Design review of a minibinder for a durum wheat MADS-box protein

The target was a MADS-box domain-containing protein from Triticum turgidum subsp. durum.

Target sequence: MARLMETERKRRLAFTTRRRGLLDKARQLAALCGVAVTVVCTDPEGGALTVMETEEGVPALMENERKRALAFRNRRRVLLDKAGQLAALCGAQVAVVCADPWGGAPTVMETEAGVLARAY

Starting binder sequence: NDDLVDQARDALPEILAMLRREPRDQGGASKETLGSPPLQKAIRRLQRDFIRKVKKVVKKGAKKMSKAQIKRKIQKLKIRFVIKVAKEFHKAQ

A model of the two together, with the target as the first chain:
């Protein structure tokens, strides 16, 4: 069934493209705002795990505190939305852990229970 | 640098509330919120271990690093603590 195999290839490409975009967004957030970010993502085929952890201790590229604070809140919201979309559209399981640049509690999101437990 | 350790300690209740998947302001008995006695014991051990690691980072960095640099290094310890607690809550289910 050539059409079924082509549809599966398009789904595969959509997943890998969306996963790459999600990880890139997490790295951009970390670099711009000086926060540590971890993303965990399962592969919908077979459940293999991707774990991405940004470097610790990296200072923010954005120097203006007010602009950096606004960018952090907006980019964190977008990152979490994109993680949810990857799960909903591609059948992946996703977790995001994002440090607080003001020293508070990290933000934690799992698209379903147990994602972090499986990865660690 | 005692305030950096205190700031880390102050984040612990918020982390636990998020990982229970209940808002802090919903109420309820604290034992029911945190789970069984064995789970509560495991969580307290993780909290003590986390604070010990934060104290080490602060002590080692006090002469070489700014306060901001130390805070950024503590971020990873917080993330690892979150993951360990999430694992304990999942195991208890």
């Amino acid at each position: 069934m050539a059409r079924l195999m082509e549809t599966e290839r398009k789904r595969r490409l959509a997943f890998t493209t969306r996963r790459r975009g999600l990880l890139d967004k997490a790295r951009q957030l970390a670099a711009l705002c000086g926060v540590a970010v971890t993303v965990v993502c399962t592969d919908p085929e077979g459940g293999a795990l991707t774990v991405m952890e940004t470097e610790e201790g990296v200072p923010a590229l954005m120097e203006n505190e007010r602009k950096r604070a606004l960018a952090f809140r907006n980019r964190r919201r977008v990152l979490l939305d994109k993680a949810g979309q990857l799960a909903a559209l591609c059948g992946a399981q996703v977790a995001v852990v994002c440090a607080d640049p003001w020293g508070g509690a990290p933000t934690v999101m799992e698209t379903e229970a147990g994602v972090l437990a499986r990865a660690y | 640098n005692d305030d950096l350790v205190d700031q880390a300690r102050d984040a612990l209740p918020e982390i636990l509330a998020m990982l229970r998947r209940e808002p802090r302001d919903q109420g309820g008995a604290s034992k029911e919120t945190l789970g069984s006695p064995p789970l509560q014991k495991a969580i307290r051990r993780l909290q003590r271990d986390f604070i010990r690691k934060v104290k080490k980072v602060v002590k080692k960095g006090a002469k070489k690093m700014s306060k901001a640099q130390i805070k950024r290094k503590i971020q990873k310890l917080k993330i690892r603590f979150v993951i360990k607690v999430a694992k304990e809550f999942h195991k208890a289910q």

All structures were computer models, and every effect on binding was predicted from them rather than measured.

Round 1 made the changes A11D and K71V in the starting binder, the initial template. A11, in helix 1, grazed target G104 and A105, while K71, in helix 4, had no lasting contact. The pair was predicted to destabilize the complex. D11 pressed against G104 and A105, V71 brushed target P101 and G103, and binder I15 lost A105. An aspartate may fit poorly against a stretch offering no positive charge.

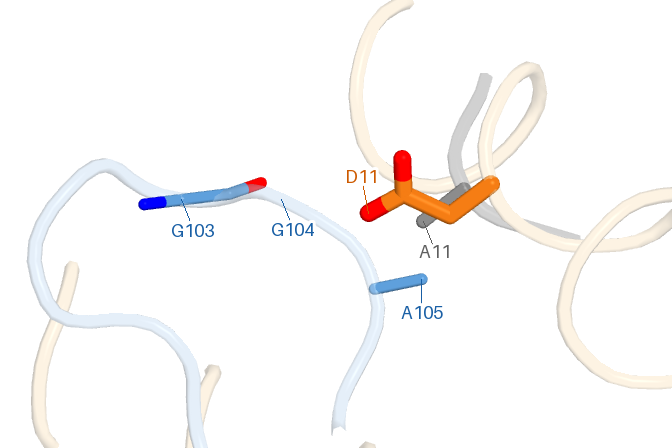
A11D beside target G103, G104 and A105, with the old side chain gray, the new one orange and target residues blue. The close-ups each come from a single predicted structure, whose polar contacts are dashed; the text counts only contacts that most of the models share.

Round 2 combined Q75I and I83V in helix 4. Q75 had hydrogen-bonded to the backbone of target A36 and leaned on A99, and I83 had rested on target L116 and Y120. The changes were predicted to be severely damaging. The variant could not be placed reliably, leaving no contacts to interpret, although isoleucine cannot supply the glutamine's side-chain hydrogen bond.

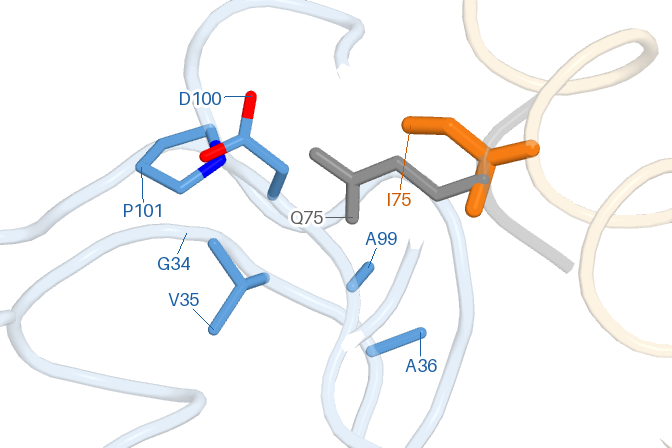
Q75I near target A36, A99 and D100.

Round 3 paired Q75E, at the residue bonded to target A36, with I79V, whose isoleucine lay against target A36 and V97. The modelled interface deteriorated sharply. E75 only skimmed the loop around target D100, and V79 met V97, A99 and P106, so neither held A36. Binder I83 also lost L116. Glutamate lacks the amide's hydrogen-bond donor and may be repelled by D100, though the shorter valine could share the blame.

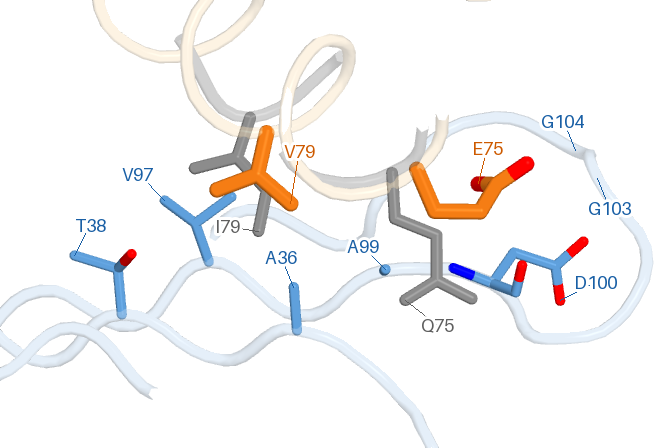
I79V and Q75E with target A36, V97, A99 and D100.

Round 4 introduced A86L and F89M in helix 4. A86 had only just reached target L116, and F89 had no regular partner. This was predicted to stabilize the complex, and both changes entered the template. L86 settled against L116 while M89 stayed off the target, so added hydrophobic contact at 86 is the likelier cause. Elsewhere, binder R72 gained a backbone hydrogen bond to target V58, and binder L19 and V82 lost V108.

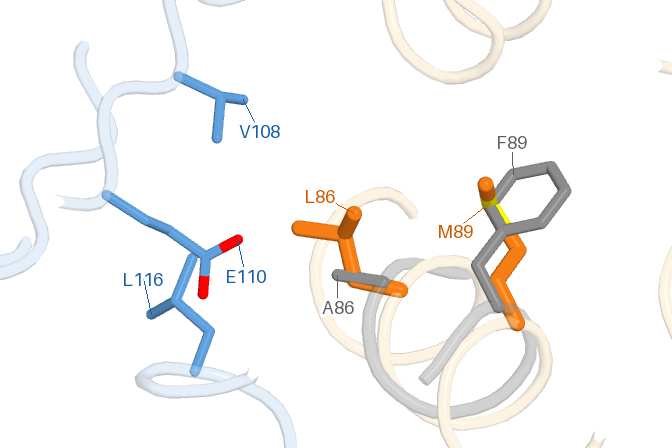
A86L and F89M with target V108, E110 and L116.

Round 5 tested Q75K and L86M, replacing the binder's partners for target A36 and L116. The result was predicted to be strongly deleterious. No trustworthy binding arrangement emerged. Lysine can donate hydrogen bonds, but its length and charge may not suit the glutamine's site; the methionine's share remained unknown.

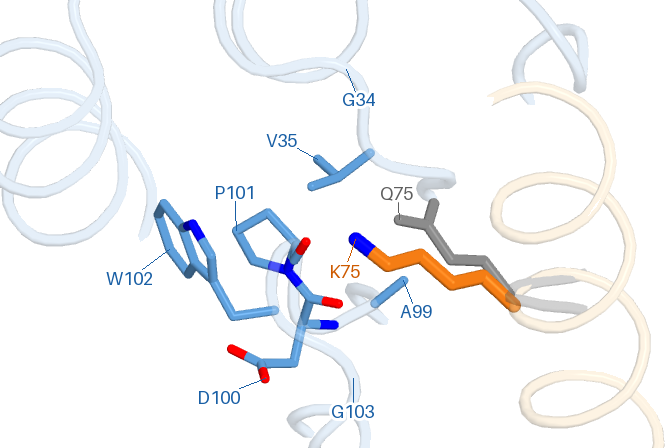
Q75K in superimposed models, near target G34, V35, A99 and D100.

Round 6 brought together I15L, Q75N and I79M. I15, in helix 1, had lain across target A105 and P106, Q75 had bonded to A36, and I79 had touched A36 and V97. The modelled interface deteriorated. L15 kept only A105, N75 bonded to the backbone of D100 instead, and M79 spread onto A99 and P106. Binder K78 lost target G104 and P106, and I83 lost L116. Asparagine retains the amide but may be too short to reach A36.

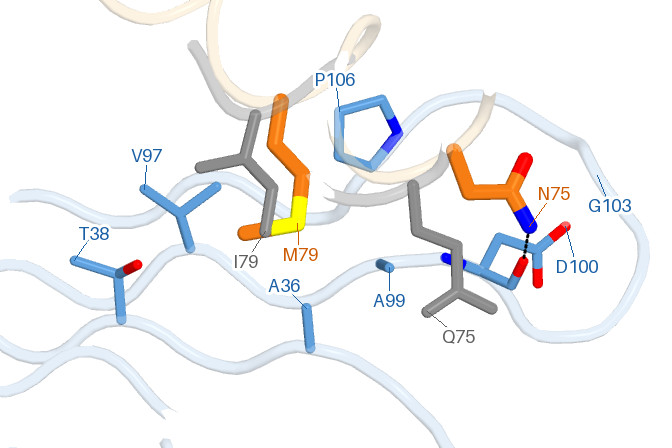
I79M and Q75N among target A36, V97, A99, D100 and P106.

Round 7 made E22H and P23V in helix 1, where neither original residue consistently touched the target. They were predicted to be advantageous and were carried forward. H22 lay along target V108, M109 and E110 and hydrogen-bonded to E110. Binder Q26 also bonded to E110 and reached A113, although K78 lost G104 and P106. Histidine plausibly suits this acidic neighbor better than glutamate did. V23 made no contact, but removing proline may have helped the helix.

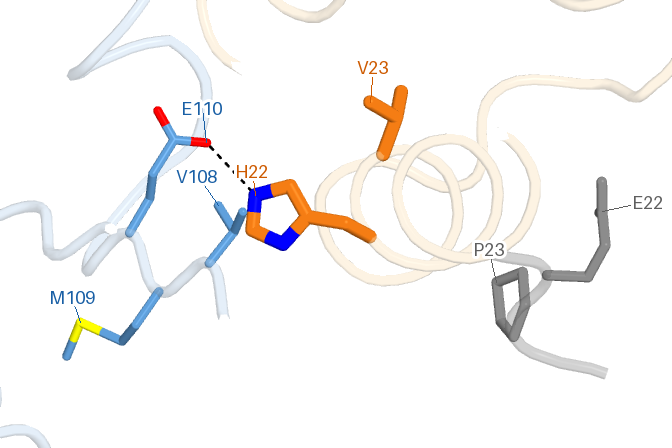
E22H and P23V in superimposed models, with target V108, M109 and E110.

Round 8 tried Q26D and I83F. Q26 had engaged target E110 and A113, and I83 had covered L116 and Y120. The pair was predicted to destabilize the complex greatly. D26 put a negative charge beside E110, a likely source of repulsion. F83 extended to target T38, V40, V97 and A119, and binder R80 gained a salt bridge with target E53. These extra contacts did not rescue the design, and the ring's bulk may itself have been a burden.

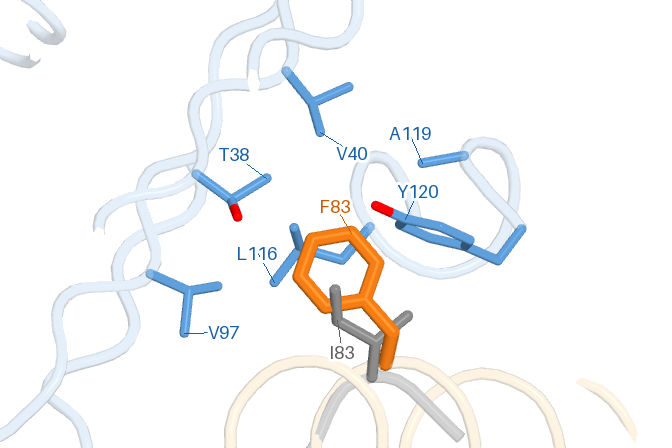
I83F amid target T38, V40, V97, L116, A119 and Y120.

Round 9 joined R72L to I83V. R72, in helix 4, had rested on target loop residues G34, G57 and P59, and I83 on L116 and Y120. The combination was predicted to be neutral, so the template stood. L72 met V35 and E56, while V83 kept only Y120. That valine passed here points to Q75I as the main problem in round 2, though the backgrounds differed.

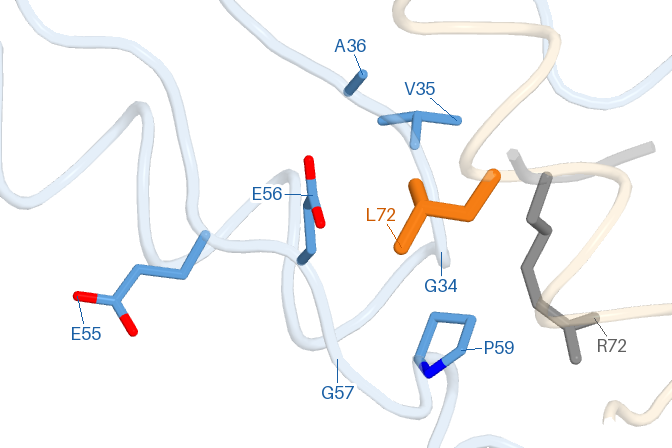
R72L near target G34, V35, E56, G57 and P59.

Round 10 made R72K, at the same loop contact, and H90F, where histidine had touched target A117. The modelled interface neither improved nor deteriorated appreciably. K72 made only glancing contacts, whereas F90 covered target A113, G114 and A117. Either a loss offset a gain, or both positions were permissive.

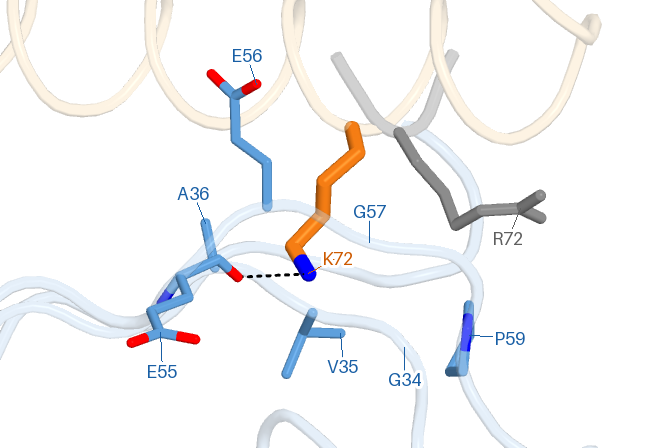
R72K beside target G34, V35, E56 and G57.

Round 11 combined A29V, A68Q and R72L. A29, in a binder loop, and A68, in helix 4, had no persistent contacts; R72 still lay on target G34, G57 and P59. The set was predicted to be beneficial and became the template. Q68 reached P59, and L72 nestled among G34, V35, G57 and V58, while V29 stayed off the target. Binder Q69 picked up G57, and K78 regained its bond to G104. Fuller coverage of these largely nonpolar loops may explain the gain, but no change was isolated.

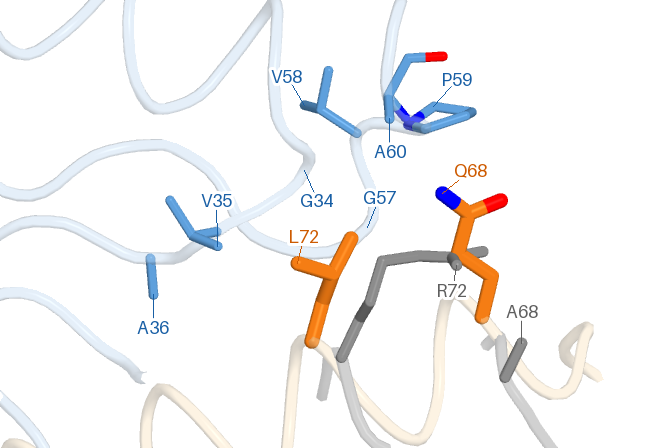
R72L and A68Q with target G34, V35, G57, V58 and P59.

Round 12 tested E14V and Q26L in helix 1. E14 had leaned on target A105, and Q26 had bonded to E110 and touched A113. Both together were predicted to be tolerated, without displacing the template. V14 hardly reached A105, and L26 stayed against E110 and A113 with no hydrogen bond, suggesting that this bond was dispensable.

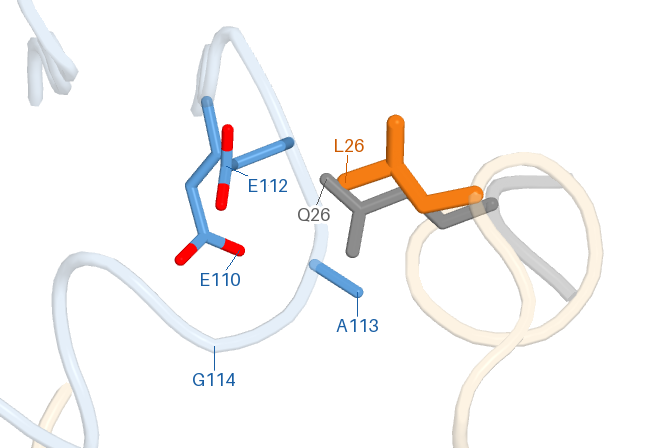
Q26L next to target E110 and A113.

Round 13 made E14Y, L72D and I79V. The old residues had touched target A105, the G34 and G57 loops, and A36 with V97, respectively. The variant was predicted to be damaging. Y14 left the target, D72 retained only G57, and V79 again lost A36. Nonpolar contact shrank, and the aspartate near target E56 may have added repulsion.

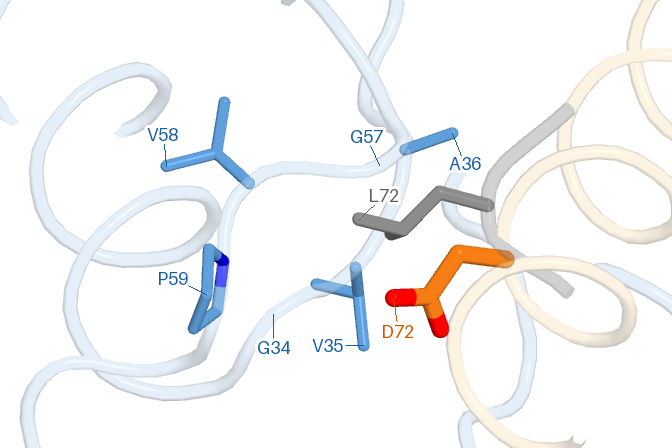
L72D with target G34, V35, G57 and V58.

Round 14 introduced M18S and G28S. M18, in helix 1, had rested on target V108, and G28, in a binder loop, had grazed A113. Their effect was predicted to be neutral, and they were not kept. S18 faintly contacted A105 and P106, and S28 still grazed A113. The methionine's contact with V108 apparently contributed little, perhaps because binder H22 also covered that residue.

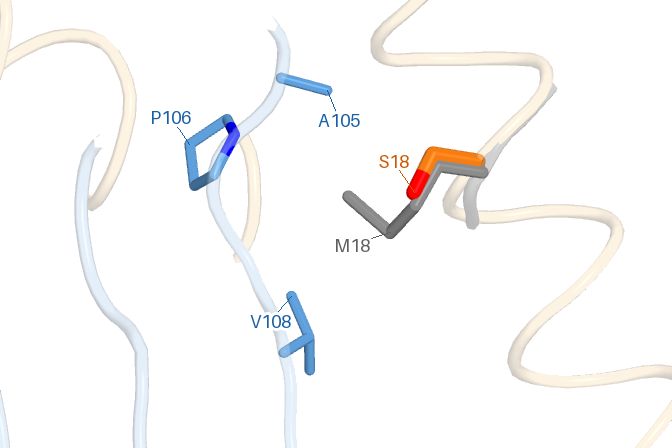
M18S near target A105, P106 and V108.

Round 15 paired Q26M with L72A, replacing a hydrogen-bond partner of target E110 and the leucine between the G34 and G57 loops. The modelled interface held roughly level, leaving the template unchanged. M26 lay along E110, E112 and A113, and A72 touched only G57. Unless methionine compensated, the leucine mattered less than its contacts implied.

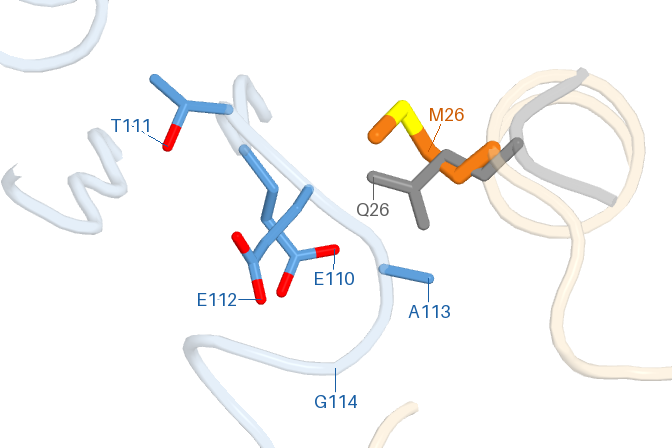
Q26M alongside target E110, E112 and A113.

Round 16 tried L72F and L86P. L72 had sat among target G34, V35, G57 and V58, and L86 against L116. This was predicted to be deleterious. F72 shifted toward A36, E55 and E56, P86 lost the target, and binder H90 lost A113. Proline probably disturbed helix 4 as well as giving up L116, though phenylalanine was not tested separately.

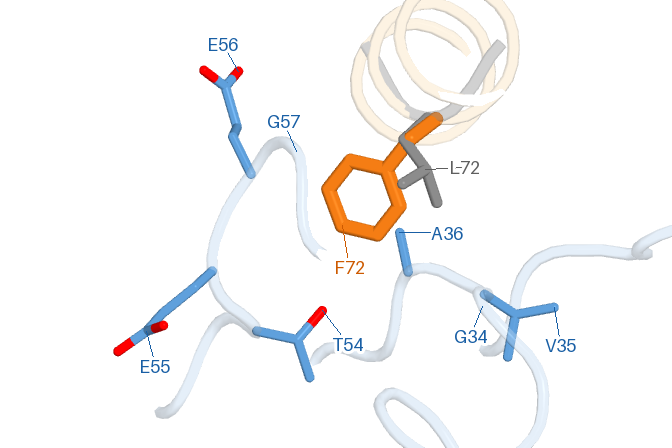
L72F among target V35, A36, E55, E56 and G57.

Round 17 made I15V and K73V. I15 had spanned target A105 and P106, and K73, in helix 4, had formed a salt bridge with E56. The changes were predicted to be tolerated but were not adopted. V15 kept A105, and V73 still touched E56. Neighbors seem to have filled in: binder K76 took up the salt bridge, and M18 and K78 reached P106.

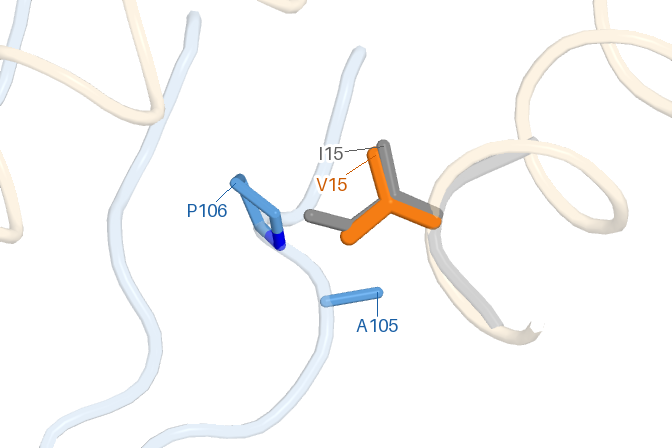
I15V by target A105 and P106.

Round 18 tested K73R and K87R in helix 4. K73 had paired with target E56, and K87 had lain on Y120 and bonded to its backbone. The swaps were predicted neither to stabilize nor to destabilize the complex noticeably, so the lysines stayed. Both arginines preserved those interactions, as might be expected of long, positive side chains, and R87 added A117.

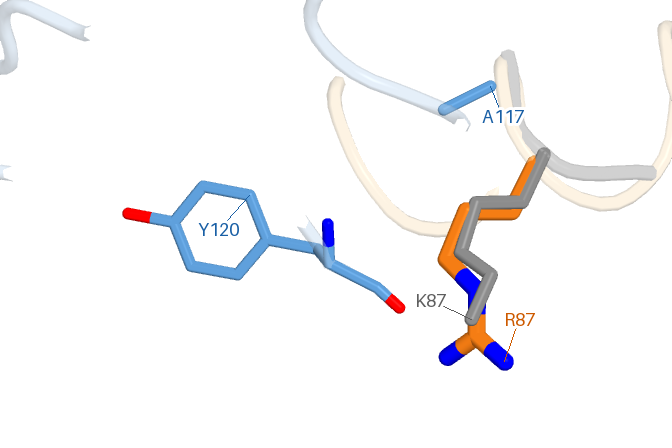
K87R with target A117 and Y120.

Round 19 combined M18I and I83S, at residues that had touched target V108 and the L116 and Y120 patch, respectively. The modelled interface deteriorated. I18 merely brushed A105, and S83 kept only Y120. Since losing the same contacts had been tolerated in rounds 9 and 14, serine's small size and polarity at a hydrophobic site seem the likelier cause.

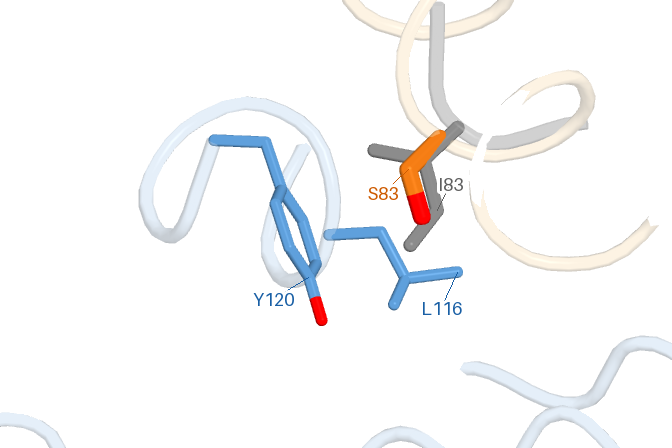
I83S facing target L116 and Y120.

The best design was the template from round 11, carrying E22H, P23V, A29V, A68Q, R72L, A86L and F89M. It was predicted to form a far more stable complex than the starting binder, with a confidently modelled interface.

Final binder sequence: NDDLVDQARDALPEILAMLRRHVRDQGGVSKETLGSPPLQKAIRRLQRDFIRKVKKVVKKGAKKMSKQQIKLKIQKLKIRFVIKVLKEMHKAQ

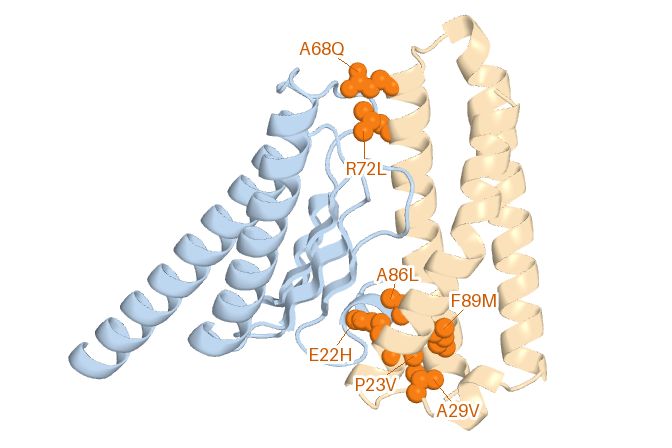
The final complex, with the target pale blue, the binder pale orange and side chains that differ from the start as orange spheres.

For this target, the predictions favor a hydrophobic face on binder helix 4: isoleucine at 79 against target A36 and V97, an aliphatic side chain at 83 by L116 and Y120, and leucine at 86 on L116. They favor glutamine at 75, bonded to the A36 backbone, since every variant replacing it fared worse, though always alongside other changes. Binder K78 bonded to the target's G103 and G104 backbone, and K73 and R80 paired with E56 and E53; lysine or arginine served at 73 and 87.

At the edges, the predictions favor histidine at binder position 22 and an uncharged residue at 26 beside target E110, with Q68 and L72 covering the loops around V35 and P59, although 72 accepted several side chains. They argue against aspartate at 11, 26 or 72, valine or methionine at 79, serine or phenylalanine at 83, and proline at 86, with the caution that each was seen only in combination.